# Fitting an antibody to a charged and oily surface

How can a binder cover oily side chains when charged ones sit right beside them? Burying a nonpolar group is favorable, but a charge stripped of water usually needs a partner. This site mixes both kinds across helices and loops. It belongs to a flowering-plant protein, the SAM-dependent methyltransferase TRM5/TYW2-type domain-containing protein, and the sequence may cover just one domain.

Target: MNLPNDAAEFLDSFRGIFRNKHVDKQFTLPRIHVYGFSKAQDPEFDFHEKIRIALSEVAFEVQMHKVRLVAPGKWMLCASFVLPETVAFAK

Starting antibody Fv: VH: EVQLVESGGGLVQPGGSLRLSCAASGFTLSSYHIHWVRQAPGKGLEWVAYIYAESSYTSYADSVKGRFTISADTSKNTAYLQMNSLRAEDTAVYYCARRGSYYDPKGRRLGGNYLDYWGQGTLVTVSS VL: DIQMTQSPSSLSASVGDRVTITCRASQSILKLLAWYQQKPGKAPKLLIYSASTLQSGVPSRFSGSRSGTDFTLTISSLQPEDFATYYCQQGQSLPWTFGQGTKVEIK

Predicted structure:
């Protein structure tokens, strides 16, 4: 899934998205791809926290990279992670 | 070496205020989350709040929202916990602690989900 | 909030004993569980994070494991310096929550 620019704040819309889903051994949670920005000295660390704030839970084993500078000291980043089950099945 | 030193604890009456300090050395405080965790005498550990000063992120436990304010002075490498409207149930040893980091295969620093270094604690007693 | 239920609340053991402490989460926390050791009058010290990863400088007699929402701290051969209180902590969501603690005492 790809989200628009400034998209980390939309991550809360995944909360409970599968709460009524019948789960069998074939079901797997989706991998989320999200773009965002950071002016921090450690921009990946900052964007990881932004994702955690938006999900209200930790995204584990996040794959992340800087995409490009969009202004002096401001990076665009892309993060990829499996939607946490604690978010996906929240009531 | 990484160190955290709390100070500012003491005896205060209910409804009073105290400001705790957490002085950091061996790392740049603003690049890490600083958490406050408290422990009432003879009891377990309770998470209180965190600050990530570089990006101005904060969060508070419900039991302290509106009464406690966490802040940082990056020029002094120090975090603060302003405690207002103190109650008897706020009596505890207050620890500051640093959130751990982990590194992905490409060496990028990401946030851990644990507290890797703790200060020695400072005692706050709220009593008439 | 995620509740962490720790058992036993206390135990007595001798030097050399194998000690096992369990912690159960009230919901899935994946592997985002840490174990801390606390001695009287001292701050907690991190032992294990991510359920089973040993913190640098922690002796290899400490190990952690996960089965679903059940987590175990094991001390394979108890040493005199291991008499302390042990806490688990979930790191999946704020507020981070701790188990009630397990006091390990000399028999």
């Amino acid at each position: 899934m790809n989200l628009p620019n400034d998209a980390a704040e939309f991550l809360d819309s995944f909360r409970g998205i599968f709460r009524n889903k019948h789960v069998d051994k074939q079901f797997t949670l989706p991998r989320i791809h999200v773009y965002g920005f950071s002016k921090a000295q450690d921009p990946e660390f900052d964007f990881h926290e932004k994702i955690r704030i938006a999900l209200s839970e930790v995204a584990f084993e996040v794959q992340m990279h800087k995409v490009r500078l969009v202004a002096p000291g401001k990076w665009m980043l892309c993060a990829s992670f499996v939607l946490p089950e604690t978010v996906a099945f929240a009531k | 070496e990484v160190q955290l030193v709390e100070s500012g604890g003491g005896l205060v009456q209910p409804g009073g205020s105290l400001r705790l300090s957490c002085a950091a050395s061996g790392f740049t405080l603003s690049s890490y989350h600083i958490h406050w965790v408290r422990q009432a005498p003879g009891k377990g550990l309770e998470w209180v709040a965190y600050i990530y000063a570089e990006s101005s992120y904060t969060s508070y436990a419900d039991s302290v929202k509106g009464r406690f304010t966490i802040s940082a002075d990056t020029s002094k490498n120090t975090a603060y916990l302003q405690m207002n409207s103190l109650r008897a149930e706020d009596t505890a040893v207050y620890y500051c602690a640093r959130r751990g980091s982990y590194y992905d295969p490409k060496g990028r620093r990401l946030g851990g989900n644990y507290l890797d270094y703790w200060g020695q604690g400072t005692l706050v007693t709220v009593s008439s | 909030d995620i509740q962490m239920t720790q058992s036993p609340s206390s135990l007595s053991a001798s030097v050399g004993d194998r000690v096992t402490i369990t912690c159960r989460a009230s919901q899935s926390i994946l592997k985002l569980l840490a174990w801390y050791q606390q001695k009287p009058g001292k701050a907690p010290k991190l032992l294990i994070y991510s359920a089973s990863t040993l913190q640098s400088g922690v002796p290899s007699r400490f190990s952690g494991s996960r089965s679903g929402t059940d987590f175990t701290l094991t001390i394979s051969s108890l040493q005199p310096e291991d008499f302390a209180t042990y806490y688990c902590q979930q790191g999946q969501s704020l507020p981070w929550t701790f188990g009630q603690g397990t006091k390990v005492e000399i028999k």

All structures and outcomes here come from computer modelling, with nothing measured at the bench. Each candidate is compared with the parent sequence, the best design up to that point. Binder residues are marked heavy or light and numbered sequentially along each chain, not by an antibody scheme.

## Candidate 1

What does light P95R do in CDR-L3?

Prediction: Binding strengthens greatly, and this candidate becomes the parent sequence. The starting design has no reliable docked position, yet the new light Arg95 makes no lasting contact with the target. Contacts cannot explain the gain; removing proline's backbone constraint may let the loop settle differently.

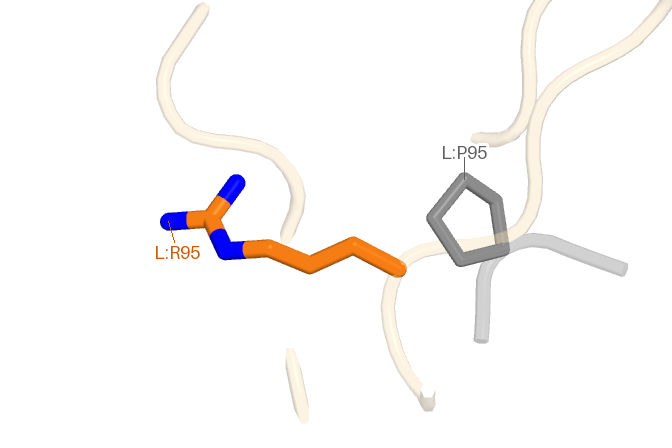
Light P95R, with the old side chain gray and the new one orange; target residues, blue in these close-ups, are too distant to appear here. Only one of the repeated predictions is pictured each time, with dashes for its possible hydrogen bonds; the text follows the consensus of the predictions, so the two can differ.

## Candidate 2

What happens when heavy Y57L joins light L30P, L32F and L94R?

Prediction: Binding weakens sharply, and the set is dropped. In the parent sequence, heavy Tyr57 hydrogen-bonds to target Asp46 and lies against Glu49 and Ile53. Light Leu30 and Leu32 cover target Phe60, while light Leu94 meets target Arg52, Ile53 and Ser56. The candidate has no dependable placement, and no single substitution can be blamed.

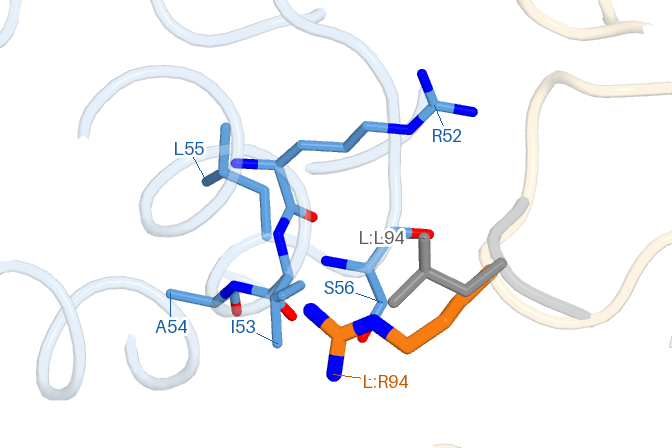
Light L94R laid onto the earlier pose, near target Arg52, Ile53 and Ser56.

## Candidate 3

How does heavy G111R fare in CDR-H3?

Prediction: It weakens binding and is not kept. Heavy Gly111 only grazes target Phe45, Glu49 and Arg52. With arginine, the binder docks differently and the new side chain rests on target Thr86, suggesting that the original arrangement has little room for it.

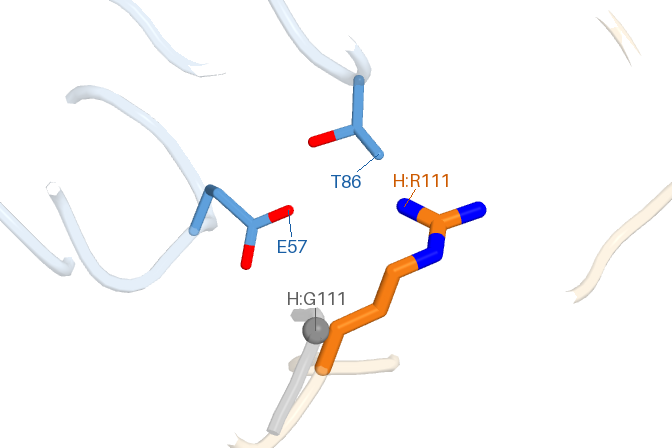
Heavy G111R with target Glu57 and Thr86, the old binder laid onto the new pose.

## Candidate 4

What follows from light L94I in CDR-L3?

Prediction: Binding becomes much stronger, giving a new parent sequence. Like leucine, isoleucine contacts target Arg52, Ile53 and Ser56, with a backbone-to-backbone hydrogen bond to Ser56.

The differences lie elsewhere. Heavy His33 gains packing against target Phe45 and Glu49, and heavy Tyr57 against target Asp46. Light Leu32 leaves target Phe60, and hydrogen bonds from heavy Arg108 to the target Val62 backbone and heavy Asn113 to target Arg52 disappear. Isoleucine branches closer to the backbone, which may adjust how the whole binder sits.

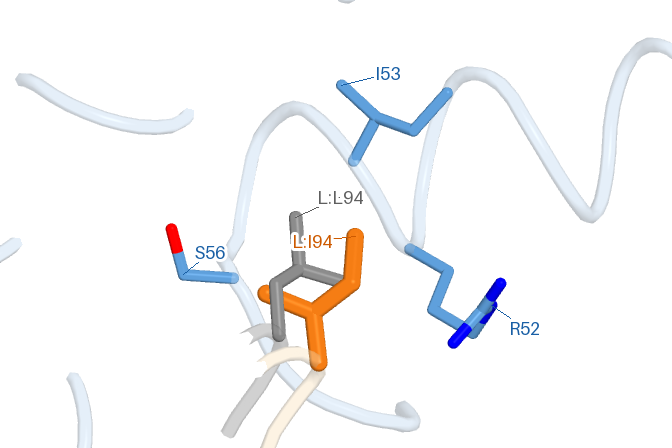
Light L94I beside target Arg52, Ile53 and Ser56.

## Candidate 5

What is the effect of heavy R108D in CDR-H3?

Prediction: Binding is far weaker, so arginine stays. Heavy Arg108 forms a salt bridge with target Glu44 and a hydrogen bond to the Met64 backbone. Heavy Lys106 takes over the backbone bond, but the aspartate puts a negative charge against target Glu44, and repulsion is the likely cost. Light Ile94 also loses touch with target Arg52.

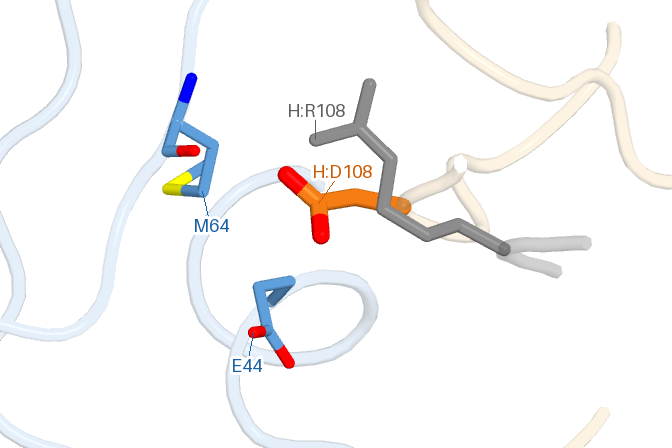
Heavy R108D with target Glu44 and Met64.

## Candidate 6

How do heavy E54R, S55D and R99Y perform together with light S93R?

Prediction: The combination greatly weakens binding and is set aside. Heavy position 54 trades a hydrogen bond to the target Gln41 backbone for a salt bridge with Asp46. Heavy position 55, which hydrogen-bonded to that same aspartate, now confronts it with a like charge. Heavy Tyr99 hydrogen-bonds to target Glu49 in place of a salt bridge, and light Arg93 leans on target Glu57. Heavy Tyr57 loses its hold on target Asp46. Crowding acids together may hurt, but these effects cannot be separated.

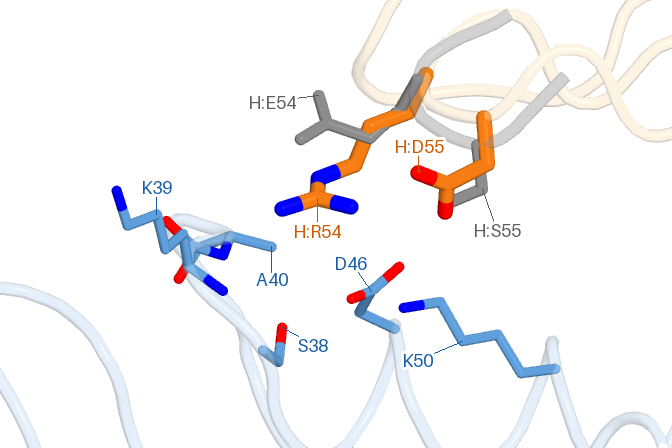
Heavy E54R and S55D near target Ala40, Asp46 and Lys50, the old binder laid onto the new pose.

## Candidate 7

What comes of combining heavy Y50H, Y57K, R99N and L110F?

Prediction: Binding falls steeply, and the parent sequence stands. Heavy Tyr57 spans target Asp46, Glu49, Lys50 and Ile53, whereas lysine retains only Ile53. Heavy Asn99 gives up the salt bridge to target Glu49. Heavy position 50 loses its faint contacts, and heavy position 110 still touches target His48. Thinner coverage of this helix is a plausible cause, though no substitution is isolated.

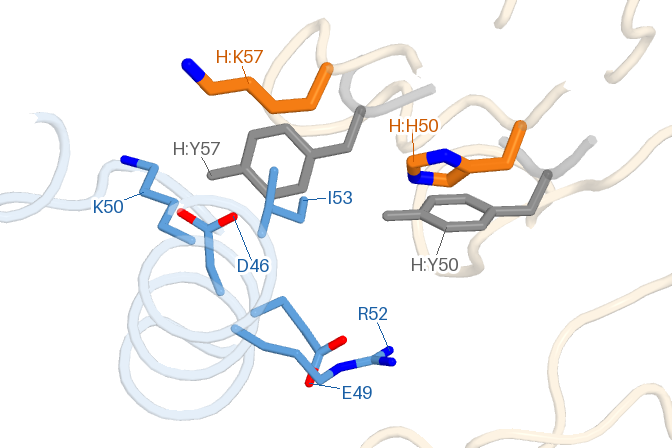
Heavy Y57K and Y50H facing target Asp46, Glu49, Lys50, Arg52 and Ile53.

## Candidate 8

What does heavy E54R do alone in CDR-H2?

Prediction: It weakens binding severely and is discarded. Heavy Glu54 sits against target Ala40 and accepts a hydrogen bond from the Gln41 backbone; with arginine, no convincing pose emerges. Arginine's side chain donates hydrogen bonds instead of accepting them, which may explain why it suits this target loop poorly.

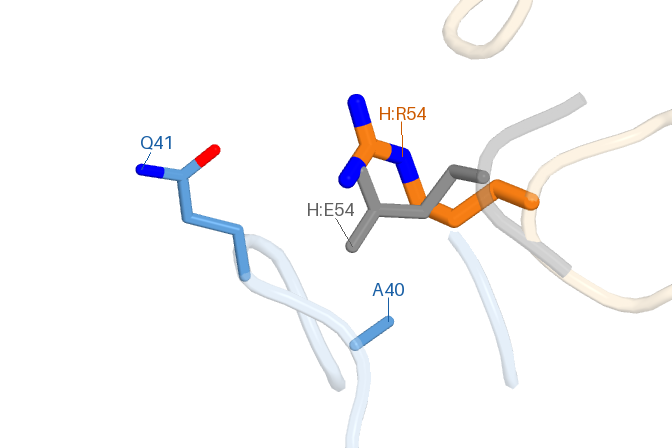
Heavy E54R with target Ala40 and Gln41.

## Candidate 9

How does heavy R108H compare with the parent sequence?

Prediction: Binding is essentially unchanged, and arginine is retained. Histidine merely brushes target Glu44 and Met64, giving up both the salt bridge and the backbone hydrogen bond. Those bonds therefore seem dispensable, and the trouble with aspartate in candidate 5 more probably comes from its charge.

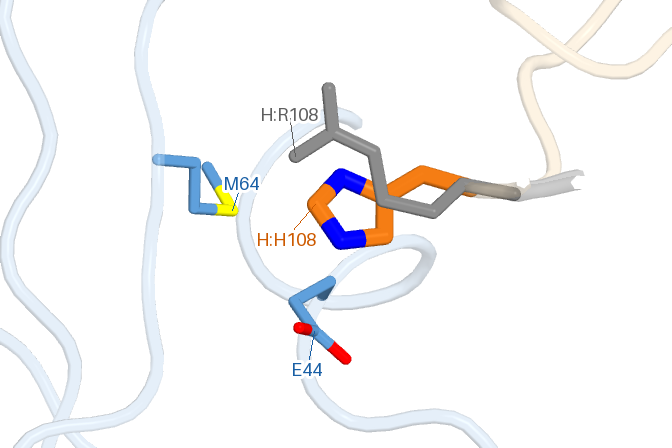
Heavy R108H with target Glu44 and Met64.

## Candidate 10

What happens with heavy R99Y alone in CDR-H3?

Prediction: Weaker binding results, so the substitution is left behind. Heavy Arg99 pairs with target Glu49, despite lying near the positive Arg52. Tyrosine rests on target Phe45 instead, while heavy His33 loses that ring and heavy Arg108 loses its bridge to target Glu44. Heavy Tyr50 gains a hydrogen bond to target Arg52 as light Ile94 leaves it. The charge pair appears to be worth more than the new aromatic contact.

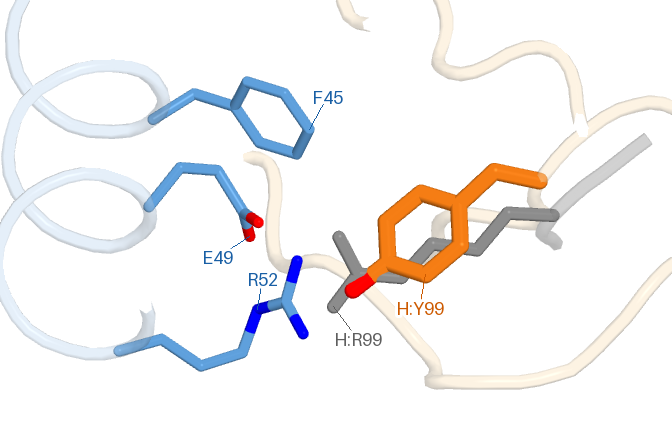
Heavy R99Y among target Phe45, Glu49 and Arg52.

## Candidate 11

What does light L30D do in CDR-L1?

Prediction: Binding stays about level, and the parent sequence is kept. Aspartate touches target Phe60 just as leucine does. Tolerance of such different chemistry suggests a partly exposed position, where a charge can remain in water.

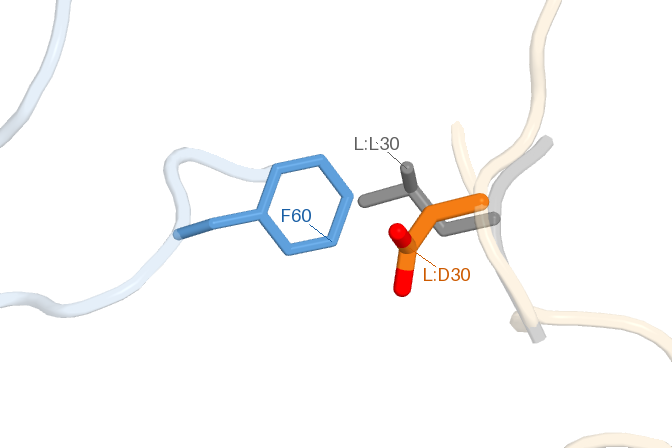
Light L30D next to target Phe60.

## Candidate 12

What is the effect of heavy R109G in CDR-H3?

Prediction: Binding drops drastically, and arginine stays. Heavy Arg109 lies against target Phe45, and without it the binder finds no trustworthy pose. Arginine's long chain and flat, charged tip suit an aromatic ring. Glycine removes that surface and may also loosen the loop.

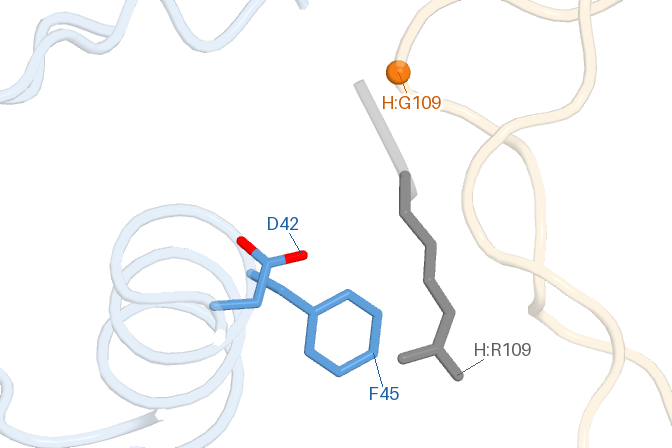
Heavy R109G laid onto the earlier pose, with target Asp42 and Phe45.

## Candidate 13

How does heavy S56G fare alongside light L30F, K31S and L32V?

Prediction: Together they strengthen binding, and all pass into the parent sequence. Light Phe30 keeps target Phe60 and also reaches Glu85 and Thr86. Light position 32 shifts from target Val58 to Phe60, and the unchanged light Gln92 gains packing against target Glu57, Val58 and Phe60. Heavy position 56 and light position 31 have no persistent contact before or after. Fuller coverage around target Phe60 may explain the gain, but the credit belongs to the set.

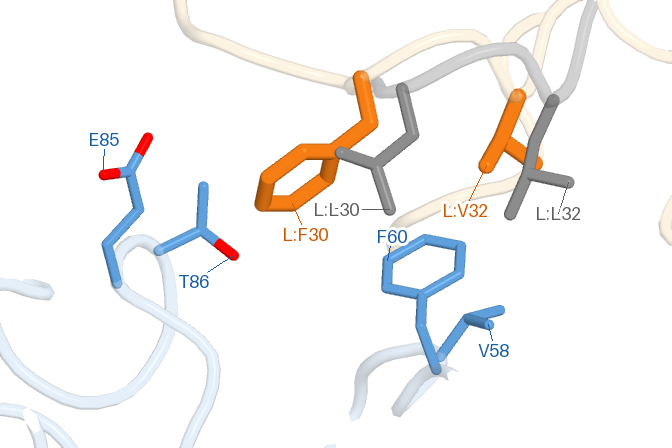
Light L30F and L32V with target Val58, Phe60, Glu85 and Thr86.

## Candidate 14

What follows from heavy H33K in CDR-H1?

Prediction: Binding is much weaker, and histidine is kept. Heavy His33 contacts target Phe45 and hydrogen-bonds to Glu49. With lysine the binder docks another way, forming salt bridges to target Glu57 and Glu85 and a hydrogen bond to Thr86. These apparently cannot replace the fit of a compact, polar ring.

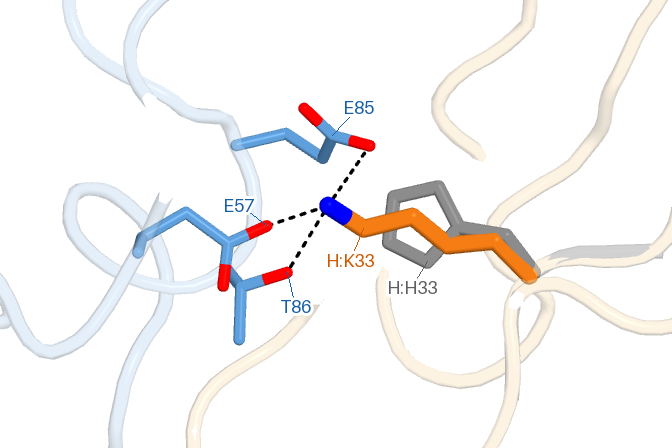
Heavy H33K with target Glu57, Glu85 and Thr86, the old binder laid onto the new pose.

## Candidate 15

What does light I94G do?

Prediction: It weakens binding dramatically and is not adopted. The contacts of light Ile94 with target Arg52, Ile53 and Ser56 vanish, and in a different pose glycine's backbone hydrogen-bonds to target Glu61. A branched nonpolar side chain probably both fills this spot and steadies the loop.

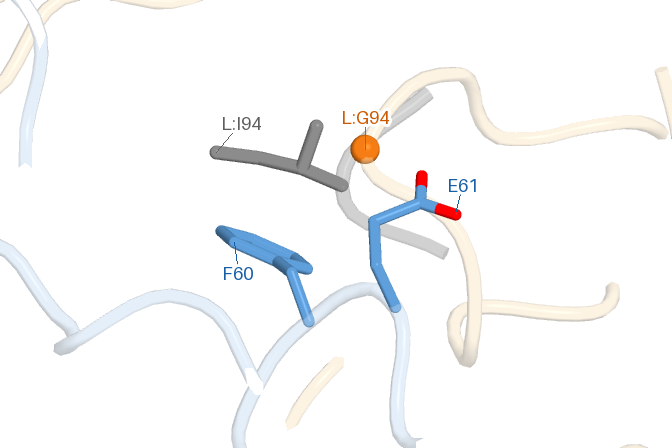
Light I94G with target Phe60 and Glu61, the old binder laid onto the new pose.

## What this target wants

The best design is candidate 13, carrying heavy S56G and light L30F, K31S, L32V, L94I and P95R. Its interface is confidently modelled, and it is predicted to bind far more strongly than the start.

Final design: VH: EVQLVESGGGLVQPGGSLRLSCAASGFTLSSYHIHWVRQAPGKGLEWVAYIYAESGYTSYADSVKGRFTISADTSKNTAYLQMNSLRAEDTAVYYCARRGSYYDPKGRRLGGNYLDYWGQGTLVTVSS VL: DIQMTQSPSSLSASVGDRVTITCRASQSIFSVLAWYQQKPGKAPKLLIYSASTLQSGVPSRFSGSRSGTDFTLTISSLQPEDFATYYCQQGQSIRWTFGQGTKVEIK

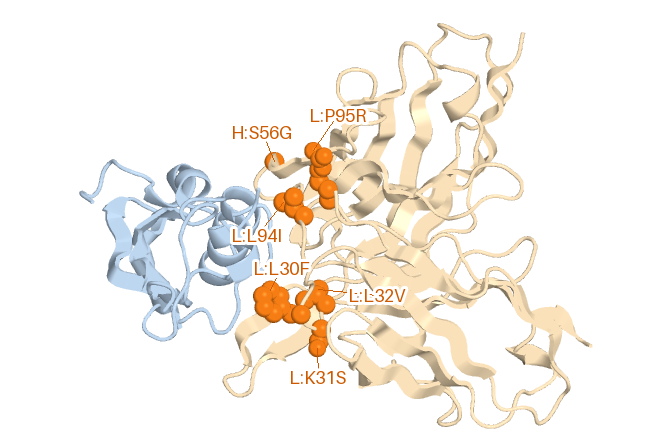
The final complex, with the target pale blue, the binder pale orange and side chains that differ from the start as orange spheres.

On the heavy chain, the predictions favor His33 and Arg109 against target Phe45, a positive Arg99 opposite target Glu49, and an acceptor, Glu54, for the target Gln41 backbone. Heavy Ser55 and Tyr57 offer hydroxyls to target Asp46, though neither is tested alone.

On the light chain, they favor isoleucine at 94 against target Arg52, Ile53 and Ser56, and arginine over proline at 95. Light Phe30 and Val32, favored as part of a set, join light Gln92 around target Phe60.

Heavy position 108 tolerates histidine, and light position 30 tolerates aspartate in the setting tried. The predictions argue against an acid facing target Glu44, arginine at heavy 54 or 111, lysine at heavy 33, and glycine at heavy 109 or light 94. Above all, they favor preserving the fit along the target helix from Phe45 to Ile53 over adding salt bridges elsewhere.